# Mutants of a minibinder against a DnaJ homolog

The target was dnaJ homolog subfamily C member 24-like isoform X1 from Oscarella lobularis, possibly a single domain of it.

Target sequence: MKDLYETLGVSPEAHSRAIRKAYQRLAFQCHPDRLPADAKAESRCQFQEVEEAWRILGDPEARRKYDSQRAAEKSKRRAFVAEVVRLSSMKYEDEERCYTWSCRCGDLYVLERDETENDKSEIVSCSGCSLNIEVLLKDE

Starting binder: SRPYEVDEVIEELERRVSPETSLEEMMISFMDAVQTVIGKPFPFSLIFKLYYKAEENKMSYEEVMELLREGTEEFLRLLAAQ

This is the structural model for those sequences.
């Protein structure tokens, strides 16, 4: 199931007015009262999904609870980060075109990088255990 | 008090749209302007009534703005009746 912010096409940090505008735009585009000939065939907007997202994100108290749940999920994943490493410190495997880092369990962390991404870091899971590392993708 | 609210909605809308704005975007901007000024959502049933009236009559920018002013007046009357 998509994140509610993704459903409305807005940042999790979006101001409430931006969320409202995004909701109004999507609801207008896929509303049941819109005539079938006027609706674009390629529209993927599902009115029920848009209404569900708005029911949560448009209510300040419901949004606060949702954000707390999102933050808790993120903290759980970060609690299993064993170390933070720079991409430049990882071993590059020429034939596999990936970066590797040794896990204390005996297996490897393996990172395949798509340079089109602008993320500052990435969480990489060990193939053999539950540990993670945070790889800093932007070196100084 | 009500004439001030109508004028304020239209002034807010004018800050968001221009004669180059599509009819669809004008409607979306209008819904947002109403909620910003009046604090209550403009009903979708009324918005589509206005949208298709403007589309069917191929209304100019000025005609659409007048239509939306009339729509705001109607909305305020509905709120007062409740």
């Amino acid at each position: 199931m998509k994140d509610l912010y993704e459903t409305l096409g807005v940042s999790p940090e979006a101001h409430s007015r931006a969320i409202r505008k995004a909701y109004q735009r999507l609801a207008f585009q896929c509303h049941p009262d819109r005539l079938p000939a006027d609706a674009k065939a390629e529209s993927r907007c599902q009115f029920q999904e848009v209404e569900e997202a708005w029911r949560i994100l448009g209510d300040p108290e419901a949004r606060r609870k949702y954000d707390s749940q999102r933050a808790a999920e993120k903290s759980k994943r970060r609690a299993f980060v064993a170390e933070v490493v720079r991409l430049s410190s990882m071993k590059y495997e020429d034939e596999e075109r990936c970066y590797t880092w040794s896990c204390r369990c005996g297996d490897l962390y393996v990172l395949e990088r798509d340079e089109t991404e602008n993320d500052k870091s990435e969480i990489v899971s060990c193939s053999g255990c539950s540990l993670n590392i945070e790889v800093l993708l932007k070196d100084e | 008090s009500r004439p001030y609210e109508v004028d304020e909605v239209i002034e807010e809308l004018e800050r968001r749209v221009s004669p180059e704005t599509s009819l669809e975007e004008m409607m979306i901007s209008f819904m947002d302007a109403v909620q910003t000024v009046i604090g209550k959502p403009f009903p979708f049933s009324l918005i589509f009534k206005l949208y298709y009236k403007a589309e069917e009559n191929k209304m100019s920018y000025e005609e659409v703005m007048e239509l939306l002013r009339e729509g705001t007046e109607e909305f305020l009357r509905l709120l007062a009746a409740q």

All structures and binding outcomes here were computed, not measured.

## E25→I, F44→S and F48→M

In the starting binder, the first incumbent, E25 formed salt bridges with target K21 and R25. F44 lay against target A27, F28 and H31, and F48 against target F28, H31, D33 and R34. Introducing the three mutations sharply lowered predicted binding, leaving no reliable pose. Losing both aromatic rings around target F28 was a plausible cause.

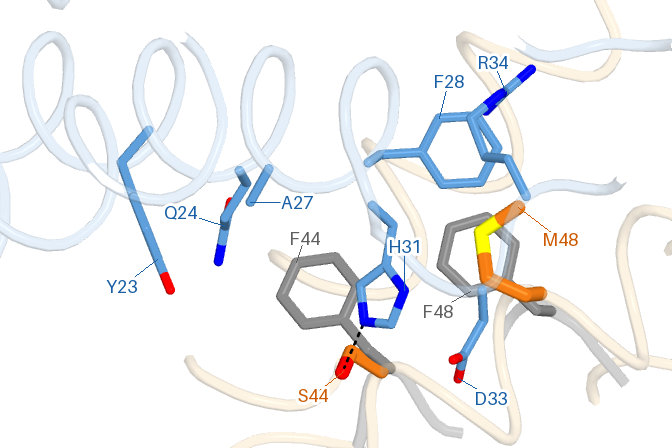
F48→M and F44→S near target F28, H31 and R34, with old side chains gray, new ones orange and target residues blue. Only one of the repeated predictions is pictured each time, with dashes for its possible hydrogen bonds; the text goes by what most predictions agree on, which may be fewer bonds.

## E24→D and Y52→F

Binder E24 touched target F28 and paired with R34. Binder Y52 contacted target L35 and D38, hydrogen-bonding to the L35 backbone and to D38. With both mutations in place, the binder was predicted to underperform the incumbent. D24 kept the glutamate's contacts, but F52 lay against target D33 and R34 instead, and binder T36 lost its hydrogen bond to target R20. The missing tyrosine hydroxyl probably mattered.

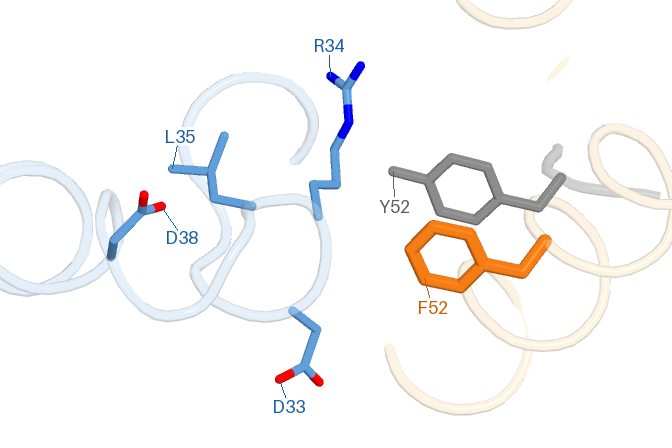
Y52→F with target D33, R34, L35 and D38.

## I28→N and Y52→L

Binder I28 rested against target K21, R25 and F28, while Y52 held target L35 and D38. Once mutated, the binder was predicted to bind far more loosely, and its placement was uncertain. Asparagine likely suited the nonpolar contact poorly, and leucine had no hydroxyl to offer.

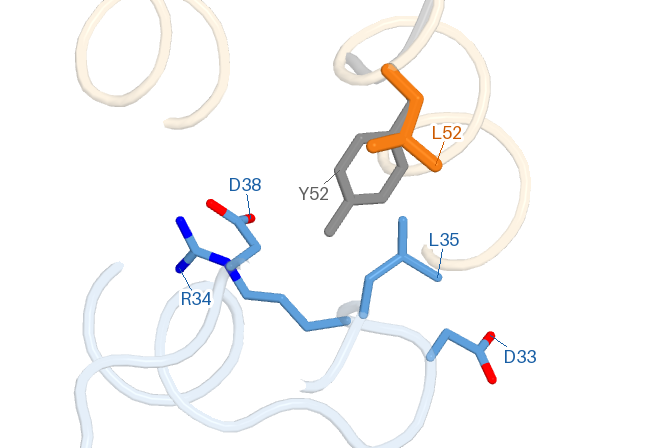
Y52→L, overlaid on the earlier pose, with target L35 and D38.

## E24→W, E25→S and I28→E

Binder E24 and E25 paired with basic target residues, and I28 met target K21, R25 and F28. The predicted effect was to weaken binding greatly, with no dependable complex. The mutant gave up both salt-bridging glutamates and put a charge beside target F28, either of which could have been costly.

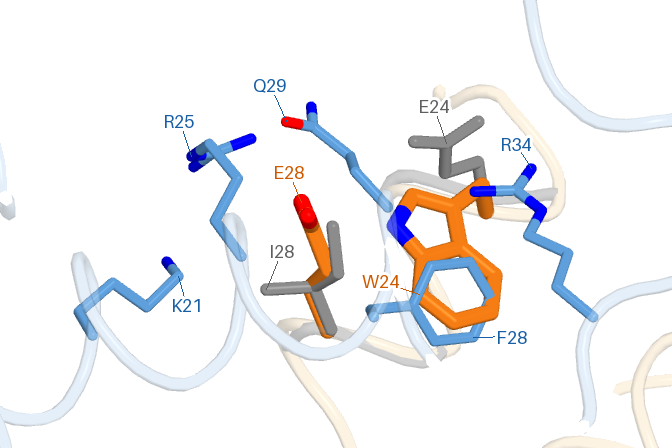
E24→W and I28→E, overlaid on the earlier pose, with target R25, F28 and R34.

## M27→W and M31→T

Both binder methionines touched target F28, and M31 also reached target Q24. These mutations within the binding region strongly disfavored predicted binding, and the pose was unresolved. Tryptophan may have crowded the site, while threonine may have been too short and polar.

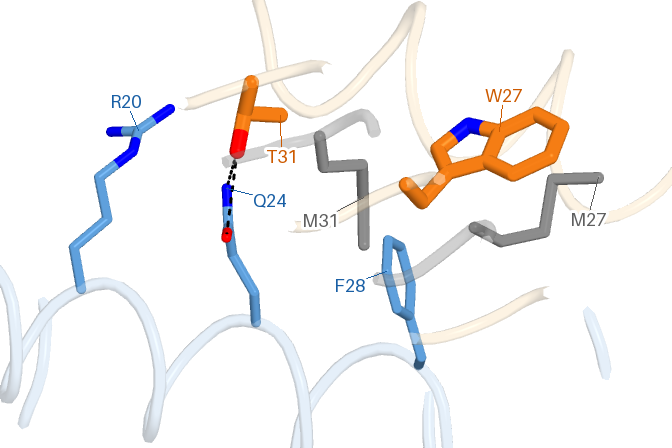
M31→T and M27→W with target R20, Q24 and F28.

## E24→H, I28→R and M31→K

Binder E24, I28 and M31 all bordered target F28, and E24 also paired with target R34. Carrying these mutations, the binder was expected to attach much less firmly. No trustworthy pose emerged, plausibly because the new positive charges faced a target helix already rich in arginine and lysine.

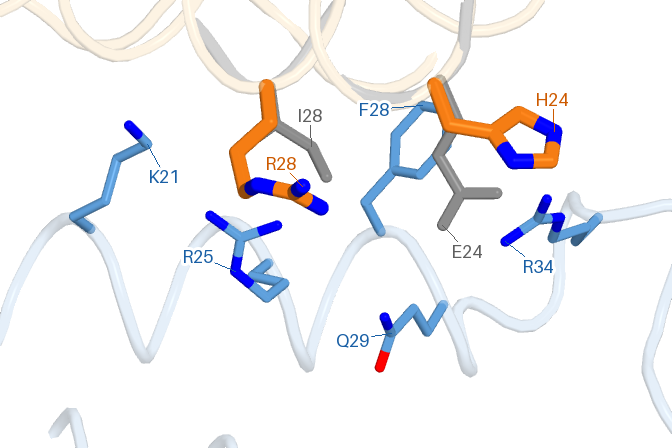
I28→R and E24→H, overlaid on the earlier pose, with target K21, R25, F28 and R34.

## I28→F, M31→D and Y52→H

Binder I28 and M31 flanked target F28, and Y52 hydrogen-bonded to target L35 and D38. Introducing the mutations greatly lowered predicted binding and left the docking uncertain. Aspartate at a nonpolar contact was one suspect, though the bulkier ring at 28 and the shorter one at 52 could also have contributed.

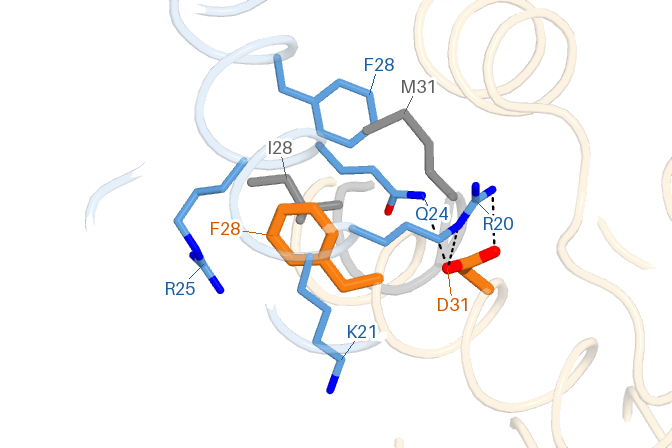
I28→F and M31→D with target K21, Q24, R25 and F28.

## F44→Q and E55→D

Binder F44 covered target A27, F28 and H31, while E55 sat near the like-charged target D38. With both mutations in place, the modelled binder fell far short of the incumbent and had no settled pose. Glutamine probably could not replace the ring's packing, and aspartate retained the negative charge.

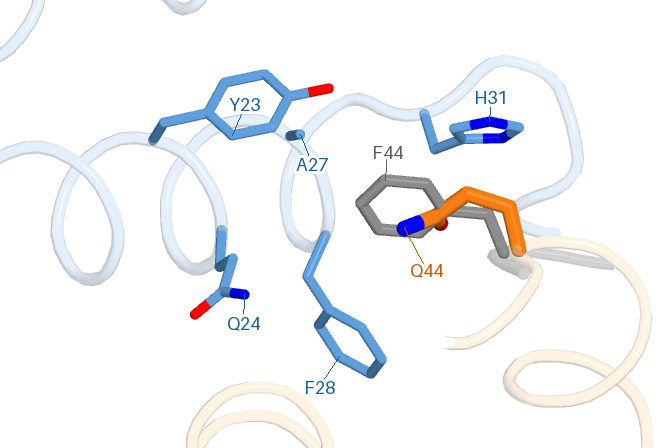
F44→Q, overlaid on the earlier pose, with target A27, F28 and H31.

## E24→Q and F44→K

Binder E24 formed a salt bridge with target R34, and both it and F44 touched target F28. Once mutated, the binder was predicted to bind much more loosely, without a credible pose. Neutralizing E24 and putting a charge on the nonpolar patch were both possible causes.

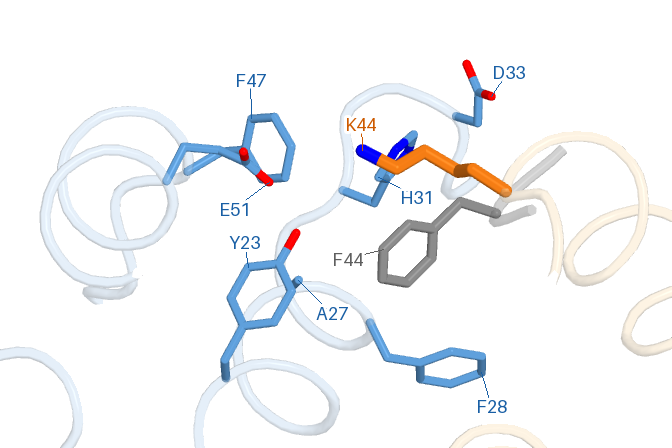
F44→K, overlaid on the earlier pose, with target Y23, A27, F28 and H31.

## F44→Q and E55→H

Binder F44 lay over target A27, F28 and H31, and E55 faced target D38. The predicted effect was to weaken binding severely, with no clear placement. Removing the acid at 55 did not rescue F44→Q, which pointed toward loss of the ring as the shared problem.

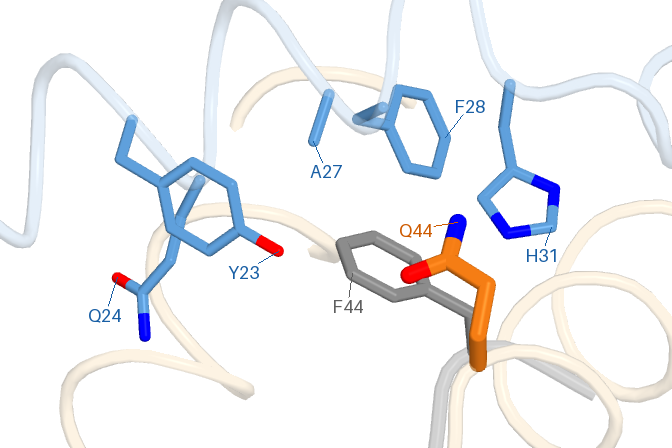
F44→Q, overlaid on the earlier pose, with target Q24, A27, F28 and H31.

## E24→K, M31→E and T36→A

Binder E24 paired with target R34, M31 touched target Q24 and F28, and T36 hydrogen-bonded to target R20. Together the mutations heavily disfavored predicted binding, and no pose was dependable. Likely costs included a positive charge facing R34, an acid at a nonpolar contact and a lost hydroxyl.

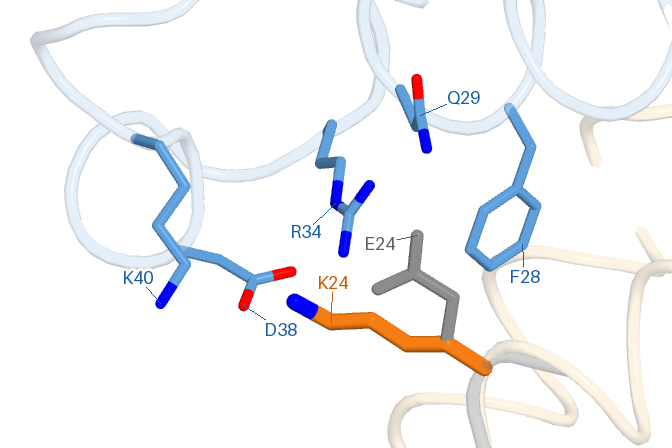
E24→K, overlaid on the earlier pose, with target F28, Q29 and R34.

## M31→K and D32→F

Binder M31 contacted target Q24 and F28, while D32 paired with target R20 and leaned on K21. Carrying both mutations, the binder was expected to attach far less firmly, in no well-defined position. Adding a base and removing an acid probably spoiled the match to this basic helix.

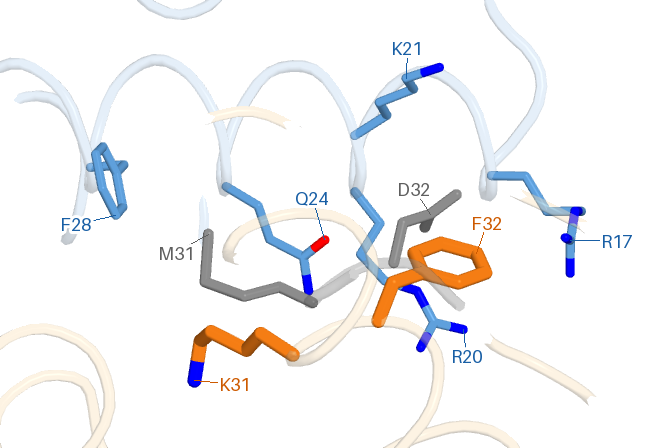
D32→F and M31→K with target R20, K21, Q24 and F28.

## S29→D, M31→L and E55→K

Binder S29 only grazed target K21, M31 touched target Q24 and F28, and E55 lay near target D38. Introducing the mutations raised predicted binding, and this mutant became the incumbent. D29 formed a salt bridge with target K21, and K55 replaced a likely repulsion with a salt bridge to D38. L31 kept the contact with Q24 but not F28. Better charge pairing was the probable reason, although no mutation was tested alone.

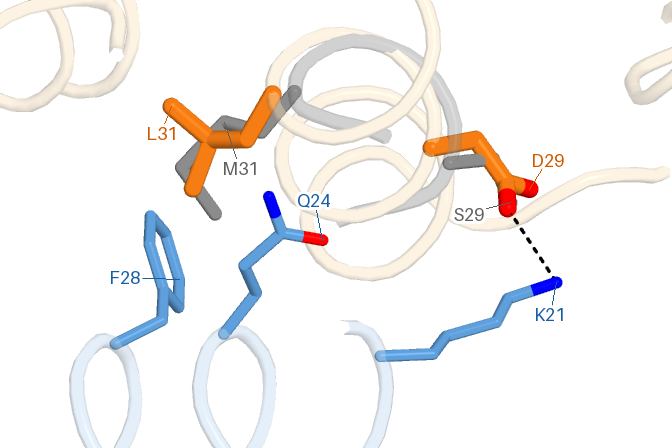
M31→L and S29→D with target K21, Q24 and F28.

## I47→Q and F48→V

Binder I47 touched target F28, and F48 spanned target F28, H31, D33 and R34. With both mutations in place, the binder was predicted to trail the new incumbent badly and could not be placed reliably. A polar residue and a smaller one presumably left target F28 poorly covered.

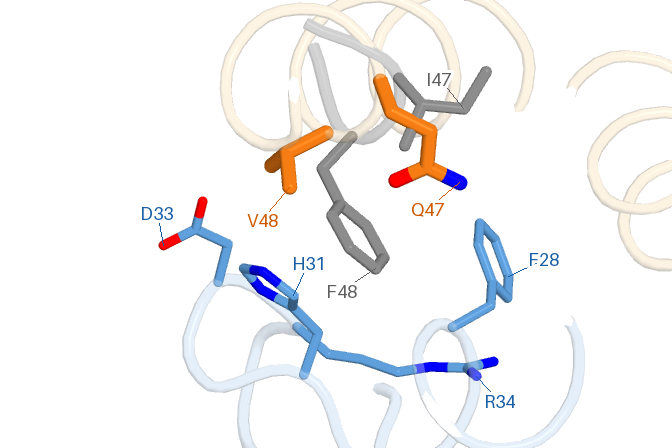
F48→V and I47→Q, overlaid on the earlier pose, with target F28, H31, D33 and R34.

## E25→L and D32→E

In the incumbent, E25 paired with target R25 and D32 with target R20. Once mutated, the binder was predicted to bind more loosely. L25 made no lasting contact. E32 kept the salt bridge, lay against R20 and hydrogen-bonded to target Q24, but binder T36 lost its bond to R20. The lost interactions apparently outweighed the new ones.

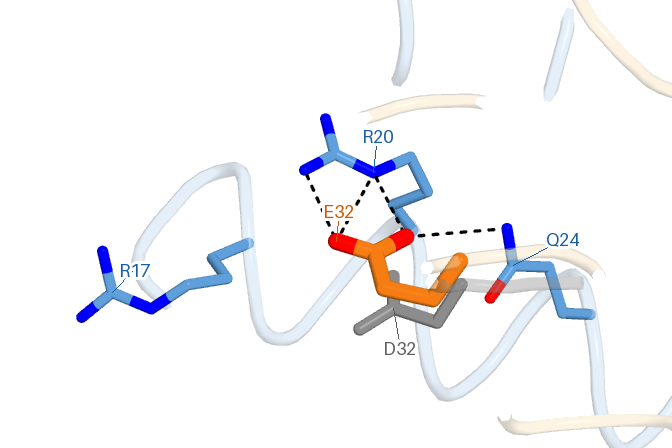
D32→E with target R17, R20 and Q24.

## R16→Q and I47→V

Binder R16 sat close to the like-charged target K21, and I47 touched target F28. The predicted effect was to strengthen binding, and this mutant became the incumbent. Q16 hydrogen-bonded to K21, while V47 kept the F28 contact. Binder D32 gained backbone-mediated hydrogen bonds with target R20 and Q24, and binder Q35 bonded to Q24. Relief of repulsion may have let the helices settle together, though valine's share was not isolated.

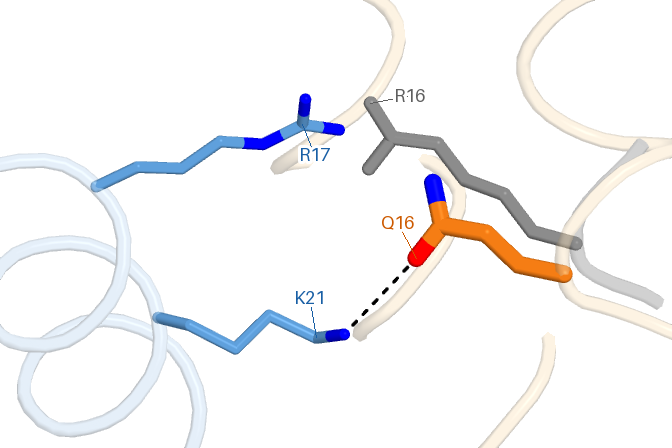
R16→Q with target R17 and K21.

## T36→V, S45→N and Y51→F

Binder T36 now hydrogen-bonded to target R17 and R20, S45 brushed target D33, and Y51 touched target F28. These mutations disfavored predicted binding. N45 and F51 behaved much like their predecessors, but V36 hardly reached either arginine. Binder I28 lost contact with target K21, and D32 lost its backbone-mediated bonds. Replacing the threonine hydroxyl with a methyl was the likeliest cause.

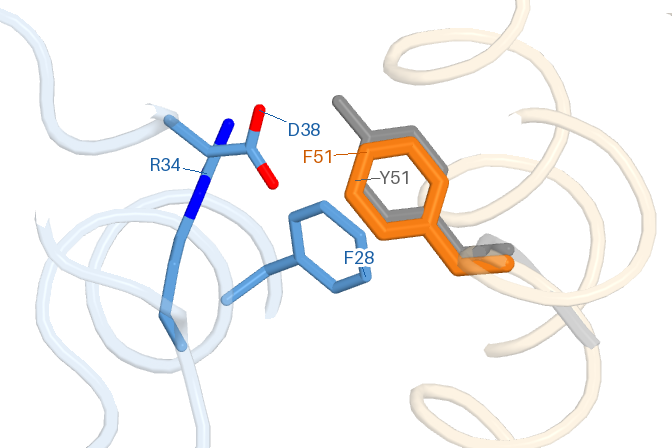
Y51→F with target F28, R34 and D38.

## E24→K, Q35→M and F48→E

Binder E24 paired with target R34, Q35 touched target R20 and bonded to Q24, and F48 lay across target F28, H31, D33 and R34. Carrying the mutations, the binder was expected to attach much less firmly. K24 and M35 kept their packing but lost their polar interactions, and E48 brought a like charge near D33. Binder Y52 let go of target L35, and D32 lost its backbone-mediated bond with R20. Exchanging the ring for a repelled acid probably contributed heavily.

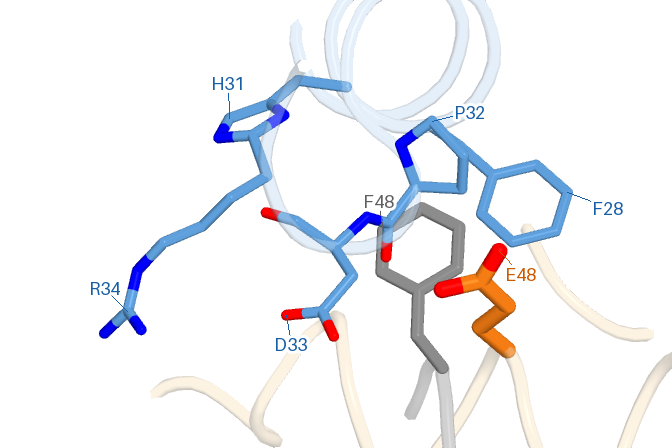
F48→E with target F28, H31, D33 and R34.

## F44→K and F48→I

Binder F44 contacted target Y23, A27, F28 and H31, and F48 contacted target F28, H31, D33 and R34. Introducing both mutations sharply lowered predicted binding. K44 hydrogen-bonded to Y23 but no longer touched F28, while I48 kept the phenylalanine's partners. Binder E24 gained a bond to target Q29, but Q35 lost target Q24 and Y52 lost target L35. Reaching similar residues apparently did not replace the aromatic packing.

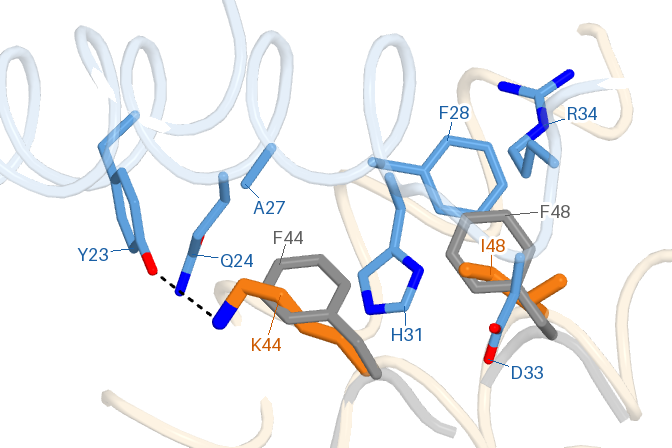
F48→I and F44→K with target Y23, F28, H31 and R34.

## The final design

The best design carried R16→Q, S29→D, M31→L, I47→V and E55→K. It was predicted to bind far better than the starting binder, with a confidently modelled interface.

Final binder: SRPYEVDEVIEELERQVSPETSLEEMMIDFLDAVQTVIGKPFPFSLVFKLYYKAKENKMSYEEVMELLREGTEEFLRLLAAQ

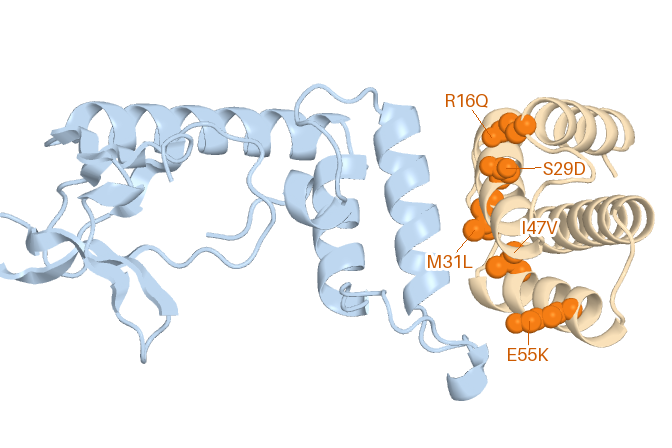
The final complex, with the target pale blue, the binder pale orange and mutated side chains as orange spheres.

## What the target wants from a binder

The predictions favored a nonpolar surround for target F28, built from binder M27, I28, F44, V47, F48 and Y51. Every mutant that replaced I28, F44 or F48 fared far worse, though always alongside other mutations. Small aliphatic changes, to leucine at 31 and valine at 47, were compatible with predicted gains.

Around this core, they favored acids facing the target's basic residues: binder E12 and D32 toward R17, D32 toward R20, D29 toward K21, E25 toward R25 and E24 toward R34. Neutral hydrogen-bonding side chains suited binder positions 16, 35 and 36. At the target's L35 and D38, the preferred partners were a tyrosine at binder 52 and a lysine at 55.

The predictions argued against polar or charged residues in the core, positive charge facing the basic helix, acids near target D33 or D38, and removing the hydroxyls of binder T36 and Y52.